# Designing a nanobody against a Bacillales N-acetyltransferase domain protein

The target was an N-acetyltransferase domain-containing protein from Bacillales.

Target sequence: MAGQLYLMKPCAELQAEYISFYEEWKESGEPIVPWVVDREPYDFPAYLEFLESESNEENLPDGYVPHSTYWLVNEERRIVGAVNIRHRLNERLRKNSGHIGYGIRPSERRKGYATEILAQALPITSELGINEVLVICDYDNVASEKTIRKNGGVFESECTDDDGLVIRRFWITRPS

Starting nanobody, numbered sequentially along the chain: EVQLVESGGGLVQAGGSLRLSCVASGIDGGLGVMAWYRQPPGNERDWVATIIDDGATYADSVKGRFTVSRDNAKNTLYLQMNSLEPEDTATYYCWDVRNEIWGQGTLVTVSS

The two are predicted to dock like this:
């Protein structure tokens, strides 16, 4: 166990750690989750400005919703994952994506970190006024479904998304 | 305890309309995430639509023909079904996601 993990807001002092995290994802050749991690970070002040501006509805095109990004960091300041939280749902997000997208650094998987990153994101959704949290995974992604269910997710539906992929929708009800 | 009771099913000709109701009792804090499912004869339950306070999501097979709505003051969920086809023949169930409770169902038969 690499010690205790915590979510933190993106910050300039972790530039080298973040670039290392980004480069591992790119070298893996895997699809990057959340999508904000796929954006090149080499102009790091501009990257942090991008993340900040995306959390403010005034900076977004019509039809887009504000969202916030957090990094899951261990005691050695290593970034092991990232989570993106949409402040509300529009029609597309309600069908295909949900409130929360998260991903674990390829080399840090199978350590319970997916369960932990989702668990730590849920209080943030409560602060945003989100009492019913929608989380979506691919129908055959047993690990993601287990993560969602461990965090109190209840199955709602399974359907084919706009890209022809079968997805499963789960809701996590926050305590009042 | 918590109960869901569907009503409004019946026999209708193709092209017709029906409005289903689902009344929830024993619910604390009002309706949360609610869904409609249907079970065609000899088949498994299929998802139809989900509603939360400010939005709904529909299965492709019913989008544009069915509308889900709710009356929070009455703890009642509605399904308006228009342009019905024989393939819509099923027992229709409401599903309370938060409490994991099914109603008993109401039968809809669409004749050609």
């Amino acid at each position: 166990m690499a010690g205790q993990l915590y979510l933190m807001k993106p910050c300039a002092e972790l530039q080298a750690e973040y670039i290392s995290f980004y480069e591992e994802w790119k070298e893996s050749g895997e699809p990057i989750v959340p999508w904000v991690v796929d954006r090149e970070p080499y102009d790091f002040p501009a990257y942090l400005e991008f993340l900040e501006s995306e959390s403010n509805e005034e900076n977004l095109p019509d039809g887009y919703v504000p969202h916030s990004t957090y990094w899951l960091v261990n005691e050695e300041r290593r970034i092991v994952g990232a989570v993106n939280i949409r402040h509300r749902l529009n029609e597309r997000l309600r069908k295909n994506s949900g409130h929360i997208g998260y991903g674990i650094r390829p080399s840090e998987r199978r350590k319970g970190y997916a369960t932990e990153i989702l668990a730590q994101a849920l209080p943030i959704t409560s602060e945003l006024g989100i009492n019913e949290v929608l989380v979506i995974c691919d129908y055959d992604n047993v690990a993601s479904e287990k993560t969602i269910r461990k965090n109190g997710g209840v199955f709602e539906s399974e359907c084919t998304d706009d890209d022809g992929l079968v997805i499963r929708r789960f809701w996590i009800t926050r305590p009042s | 305890e918590v109960q869901l009771v569907e009503s409004g099913g019946g026999l209708v000709q193709a092209g017709g309309s029906l409005r289903l109701s689902c009344v929830a009792s024993g619910i604390d804090g009002g309706l949360g995430v609610m869904a409609w499912y249907r079970q065609p004869p000899g088949n498994e339950r299929d998802w139809v639509a989900t509603i939360i306070d400010d939005g709904a999501t529909y299965a492709d097979s019913v989008k544009g023909r069915f509308t889900v709505s709710r009356d929070n003051a009455k703890n009642t969920l509605y399904l308006q079904m228009n342009s019905l086809e024989p393939e819509d023949t099923a027992t229709y169930y409401c599903w309370d996601v938060r409490n994991e409770i099914w109603g008993q169902g109401t039968l809809v038969t669409v004749s050609s």

All structures and binding effects described here were computed, and none was tested experimentally.

## CDR2 and CDR3 at the target's strands

The first design carried T50I in CDR2, where the binder's Thr50 lay against target Glu156 and hydrogen-bonded to it. It ranked far below the starting nanobody, and no reliable binding pose emerged. Isoleucine keeps threonine's branched shape but is larger and has no hydroxyl, so it probably left the carboxylate facing a nonpolar group in place of a hydrogen-bond donor.

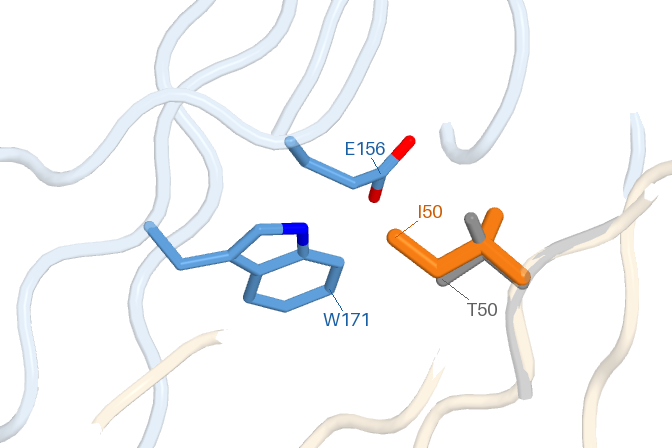
T50I is overlaid on the earlier pose, with the old side chain in gray, the new one in orange, and target Glu156 and Trp171 in blue. Only one of the repeated predictions is pictured each time, with dashes for its possible hydrogen bonds; the text counts only contacts that most of the models share.

T50N changed the same partner of Glu156, together with V97F in CDR3, where valine rested on target Val154, Glu156 and Trp171. Predicted affinity fell sharply. The nanobody took a different pose, with Asn50 grazing target Asp38 and Phe97 meeting target Trp35 through packing and a backbone hydrogen bond. These contacts apparently made a poor substitute for the original site.

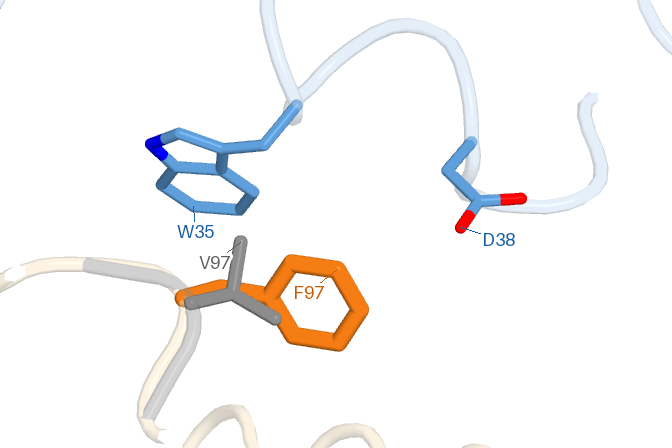
V97F is shown near target Trp35 and Asp38, with the old binder overlaid on the new pose.

R98Y replaced the CDR3 arginine that leaned on target Thr173. The design ranked much worse and could not be placed on the target with confidence. A rigid ring may have been unable to follow the path of arginine's flexible chain, although that modest contact hardly explained so large a drop.

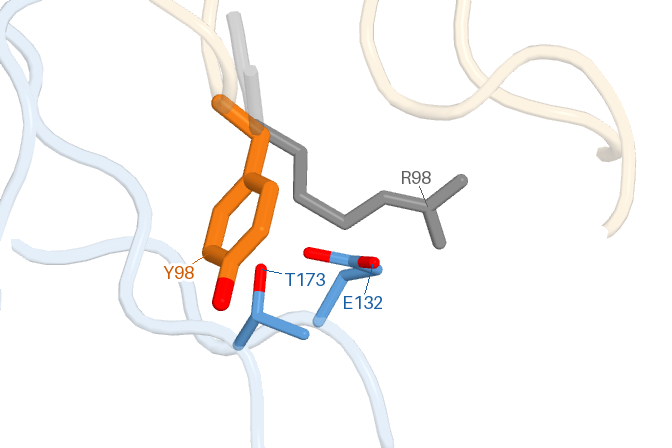
R98Y is shown with target Glu132 and Thr173.

## CDR1 and the patch around target Trp171

The next design combined G32R, V97I and R98I. In the binder, Gly32 of CDR1 had brushed target Glu132, Val97 had covered the Val154, Glu156 and Trp171 patch, and Arg98 had met Thr173. It ranked far lower, with no dependable pose. Added bulk at position 32 or 97 could have crowded the interface, but the individual effects could not be separated.

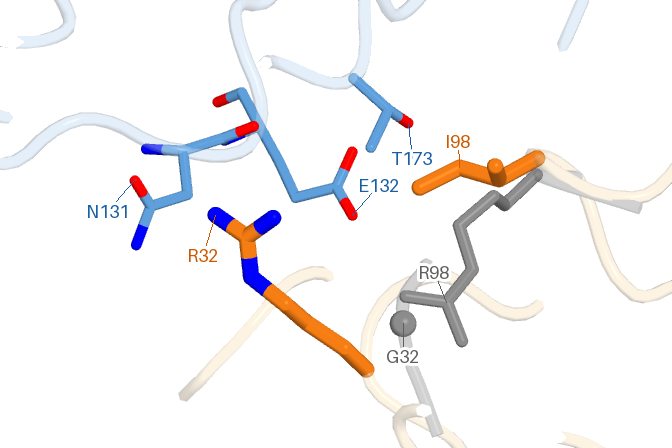
R98I and G32R are overlaid on the earlier pose beside target Asn131, Glu132 and Thr173.

V33D and V97I altered both binder valines that touched target Trp171, with Val33 also contacting target Glu132. A large fall in predicted affinity followed, and the complex had no convincing arrangement. Aspartate was a plausible culprit because it put a negative charge near a glutamate and removed nonpolar surface beside the tryptophan, though V97I may have contributed.

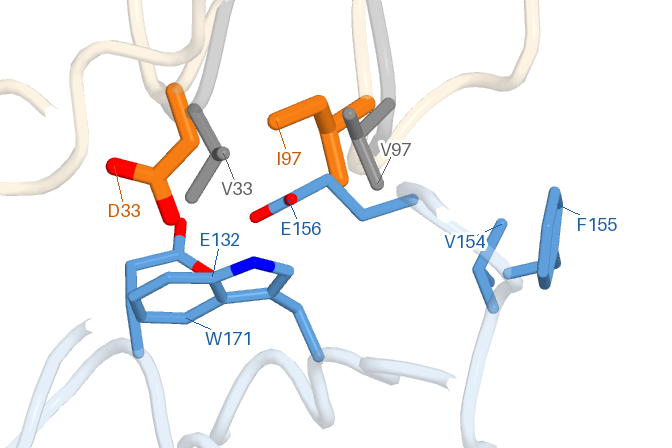
V97I and V33D are overlaid on the earlier pose with target Glu132, Val154, Phe155, Glu156 and Trp171.

Another design brought together V33I, T57D and E100A. Val33 had sat against target Glu132 and Trp171, Thr57 of CDR2 against Lys95, and Glu100 of CDR3 against Val154. This combination ranked much lower and gave no trustworthy pose. Crowding at position 33, a new charge at 57 and lost packing at 100 were all possible causes.

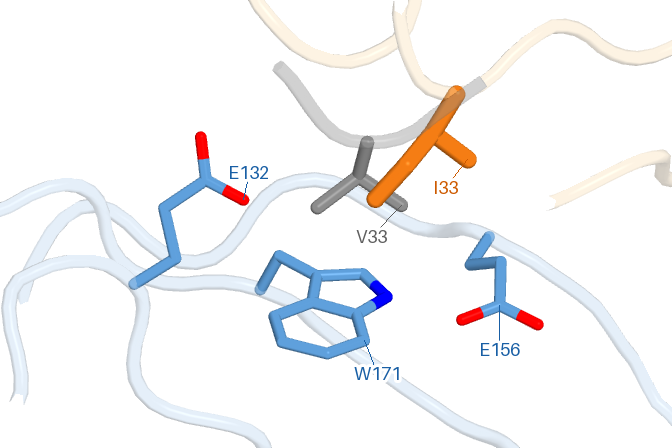
V33I is shown with target Glu132, Glu156 and Trp171.

## CDR2 near target Arg94, and the central contacts

A56T changed a CDR2 alanine that only skimmed target Arg94. The ranking was essentially unchanged, so the starting nanobody remained the current lead. Thr56 made a backbone hydrogen bond to Arg94, which brought no evident benefit. Such a bond can be worth little when it merely replaces one to water.

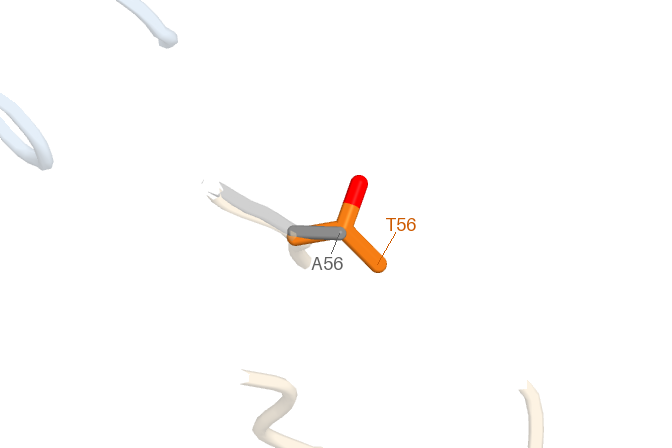
A56T is shown with no target residue close enough to be drawn.

V33L, on its own, lengthened the CDR1 side chain that contacted target Glu132 and Trp171. Predicted affinity dropped steeply. Leu33 still reached Trp171 but lost Glu132, while binder Val97 came off Trp171 and Glu100 came off target Val154. Leucine's extra length and different branching probably held CDR3 away from the surface, so even a conservative swap was costly here.

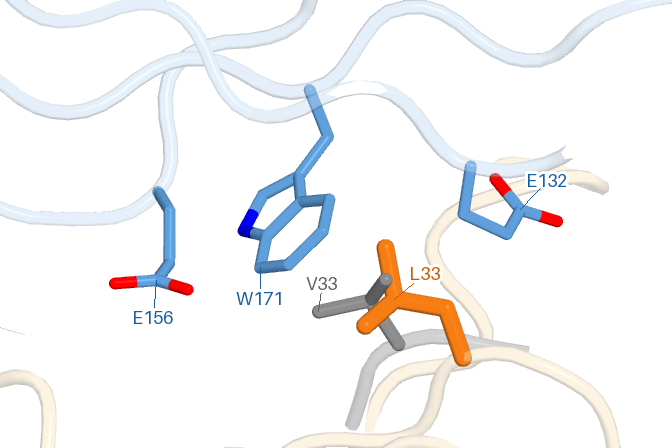
V33L is shown with target Glu132, Glu156 and Trp171.

T50R, R98N and E100M replaced the binder residues touching target Glu156, Thr173 and Val154, respectively. The design ranked far worse, and its placement was uncertain. Arginine might seem a natural partner for Glu156, but it may have been too long for the space threonine occupied. The accompanying CDR3 mutations left that explanation unconfirmed.

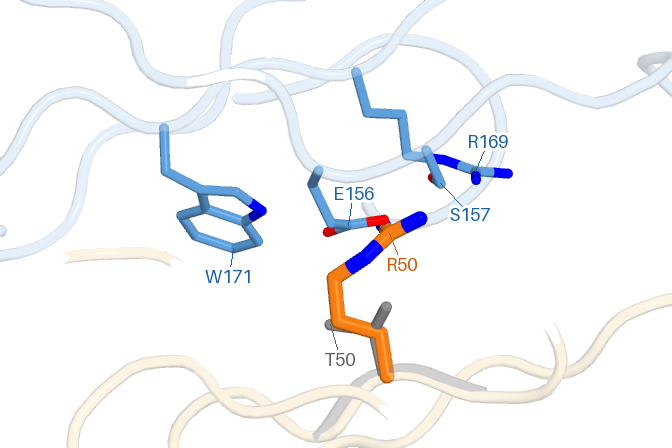
T50R is overlaid on the earlier pose with target Glu156, Ser157, Arg169 and Trp171.

D54V removed a CDR2 aspartate that made only glancing contact with target Arg94. It ranked far below the current lead, without a credible pose. The old contact did not account for this. One possibility was that valine, which is nonpolar and branched close to the backbone, suited the loop's shape or polar surroundings poorly.

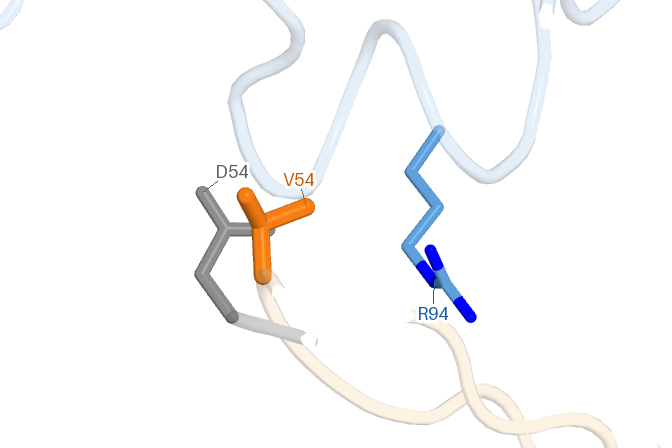
D54V is shown with target Arg94.

T57S took a methyl group off the CDR2 threonine that rested against target Lys95. Predicted affinity rose, and this design became the current lead. Ser57 only brushed target Arg94, so direct contacts did not explain the gain. The smaller side chain may have let the loop settle more easily while keeping a hydroxyl.

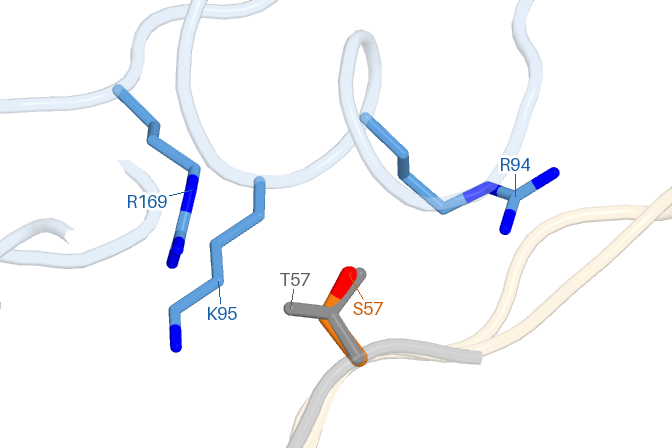
T57S is shown with target Arg94, Lys95 and Arg169.

## CDR3 position 97 and the tip of CDR2

With T57S carried forward, the next design added D53N and V97F. Binder Asp53 had no consistent partner, while Val97 lay on the strand patch around target Val154 and Glu156. The pair ranked much worse and yielded no reliable complex, leaving no contacts from which to judge either mutation.

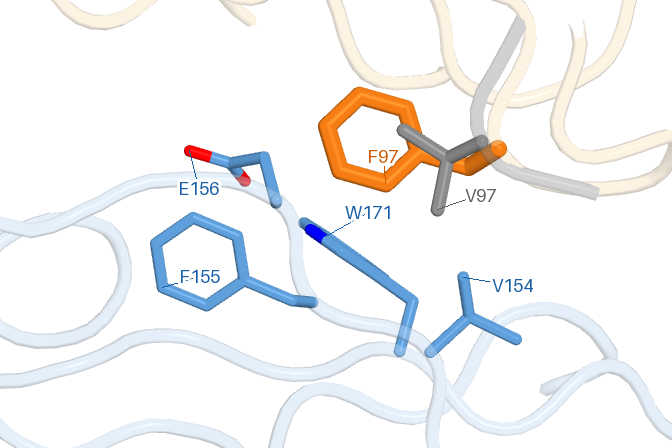
V97F is overlaid on the earlier pose with target Val154, Phe155, Glu156 and Trp171.

V97F was then made alone, replacing the same strand-facing valine of the current lead. Predicted affinity fell a long way. The pose shifted, and Phe97 again lay against target Trp35 and made a backbone hydrogen bond to it. Binder Trp95 lost its hydrogen bond to the backbone of target Phe155, and Glu100 left Val154. In this background, the ring apparently did not fit where valine had.

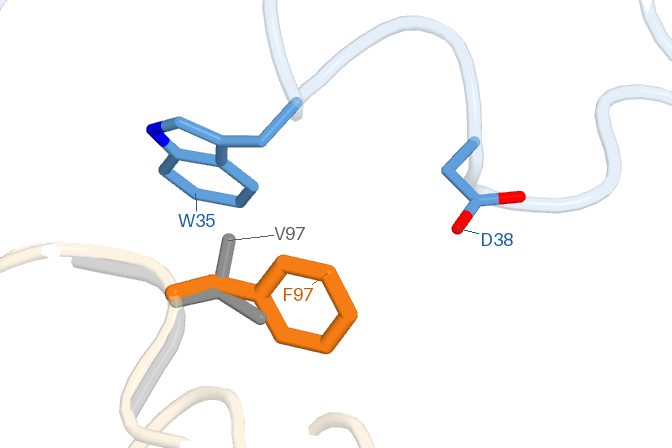
V97F appears beside target Trp35 and Asp38, with the old binder superimposed on the new pose.

G29D in CDR1 came with I52S and D53N in CDR2. Neither Gly29 nor Asp53 had a steady contact, whereas Ile52 touched target Trp171. The design ranked higher, and all three mutations joined T57S in the current lead.

Ser52 kept the Trp171 contact, Asn53 lay against target Glu132 and made a backbone hydrogen bond to it, and Asp29 just reached target Ser176. Elsewhere, binder Trp47 gained packing against Glu156, Thr50 met Trp171, and Asp54 hydrogen-bonded to the backbone of target Leu89. In exchange, binder Asp60 lost its salt bridge to Lys95, Trp95 its bond to Phe155, and Val97 its contact with Glu156. Less bulk at 52 and less negative charge near Glu132 may have let CDR2 sit closer, but no single mutation could be credited.

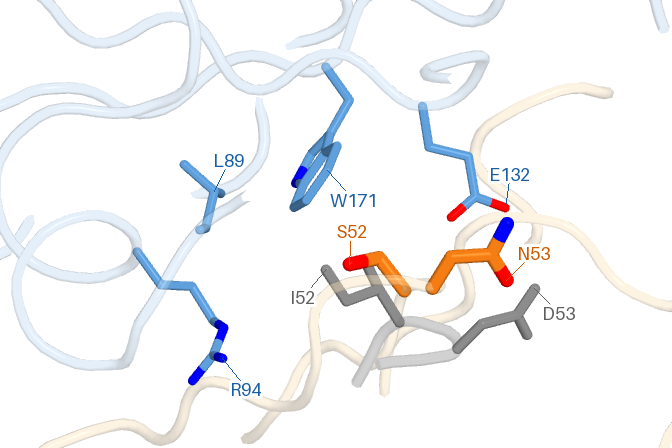
I52S and D53N are shown with target Leu89, Arg94, Glu132 and Trp171.

## The target's Leu89 loop and C-terminal strand

G55A and R98S changed a CDR2 glycine that grazed target Arg94 and the CDR3 arginine beside target Thr173. The result ranked far lower. Ser98 stayed against Thr173 and even hydrogen-bonded to it, but binder Asp54 lost its hydrogen bonds to Leu89 and Arg94. Glycine permits backbone angles that alanine disfavors, so G55A may have distorted the loop, although losing Arg98 could also have mattered.

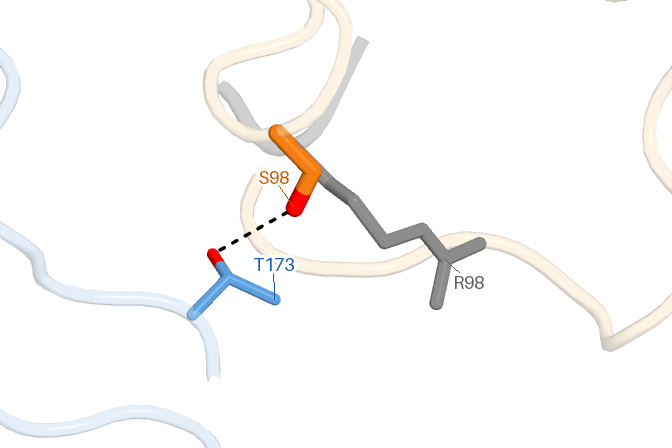
R98S is shown with target Thr173.

D54E was paired with V97F. In the current lead, Asp54 touched target Leu89 and hydrogen-bonded to its backbone and to His99, with a further backbone bond to Arg94. Val97 contacted target Val154 and Trp171. This design ranked better and became the current lead.

Glu54 preserved the aspartate's interactions and also reached target Arg88, while Phe97 covered Val154, Glu156 and Trp171. Binder Asp29 gained a hydrogen bond to Ser176 and Trp95 settled against Val154, although binder Lys63 lost its salt bridge to target Glu91. Phenylalanine was now accommodated at the original site, perhaps because the earlier loop mutations or the longer Glu54 had adjusted how the nanobody sat. Its own share of the gain remained unknown.

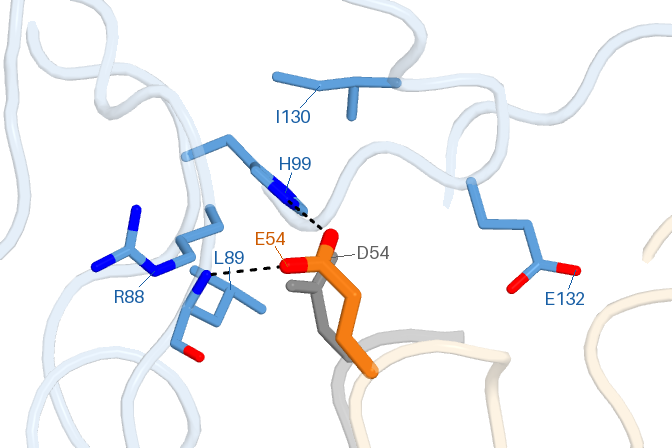
D54E is shown with target Arg88, Leu89, His99, Ile130 and Glu132.

T50H, A56E and R98S were introduced together. Thr50 had hydrogen-bonded to target Glu156 and touched Trp171, Ala56 had skimmed Arg94, and Arg98 had only light contact with Thr173, Arg174 and Ser176. Predicted affinity fell heavily, and no well-defined pose remained. Histidine's bulk at position 50 was a reasonable suspect, consistent with the other replacements there, but its effect was not isolated.

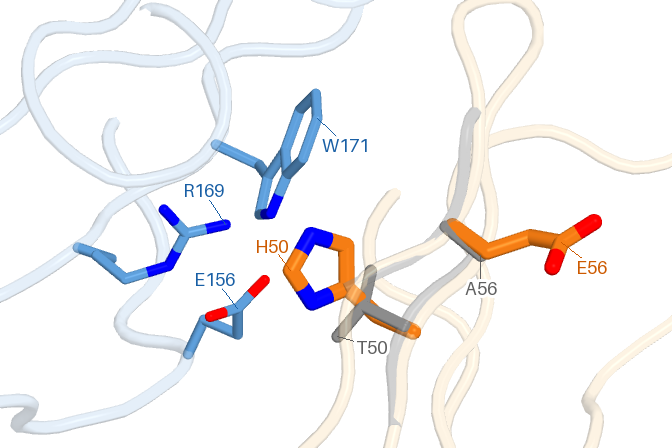
T50H and A56E are overlaid on the earlier pose with target Glu156, Arg169 and Trp171.

## The interface as a whole

The best design carried G29D, I52S, D53N, D54E, T57S and V97F. It ranked far above the starting nanobody, and its interface was predicted with confidence. In that model, binder Ser57 also hydrogen-bonded to target Arg169, and framework Arg70 formed a salt bridge with target Glu132.

Final sequence: EVQLVESGGGLVQAGGSLRLSCVASGIDDGLGVMAWYRQPPGNERDWVATISNEGASYADSVKGRFTVSRDNAKNTLYLQMNSLEPEDTATYYCWDFRNEIWGQGTLVTVSS

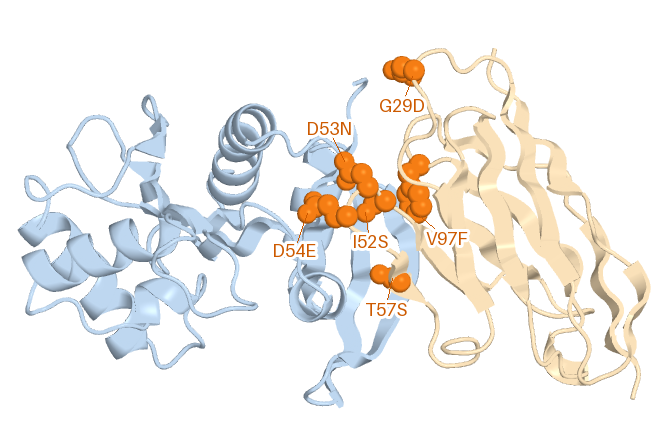
The final complex is shown with the target in pale blue, the binder in pale orange, and side chains that differ from the start as orange spheres.

The predictions favored a binder that fitted closely over target Val154, Glu156 and Trp171. On the binder, that meant a compact valine at 33 and a threonine at 50 to hydrogen-bond with Glu156. Tyr37 bonded to that glutamate's backbone, and Trp47, Trp95 and Glu100 supplied surrounding packing. Position 97 suited a hydrophobic side chain, with phenylalanine accepted only alongside the other mutations of the best design.

In CDR2, the favored combination was polar: small serines at 52 and 57, neutral Asn53 beside target Glu132, and an acidic residue at 54 reaching the target's Leu89 backbone and His99. The predictions argued against enlarging binder positions 33 or 50, putting valine at 54, or placing tyrosine at 98. They also supported keeping Gly55, Arg98 and Glu100, though most of that evidence came from designs with several mutations at once.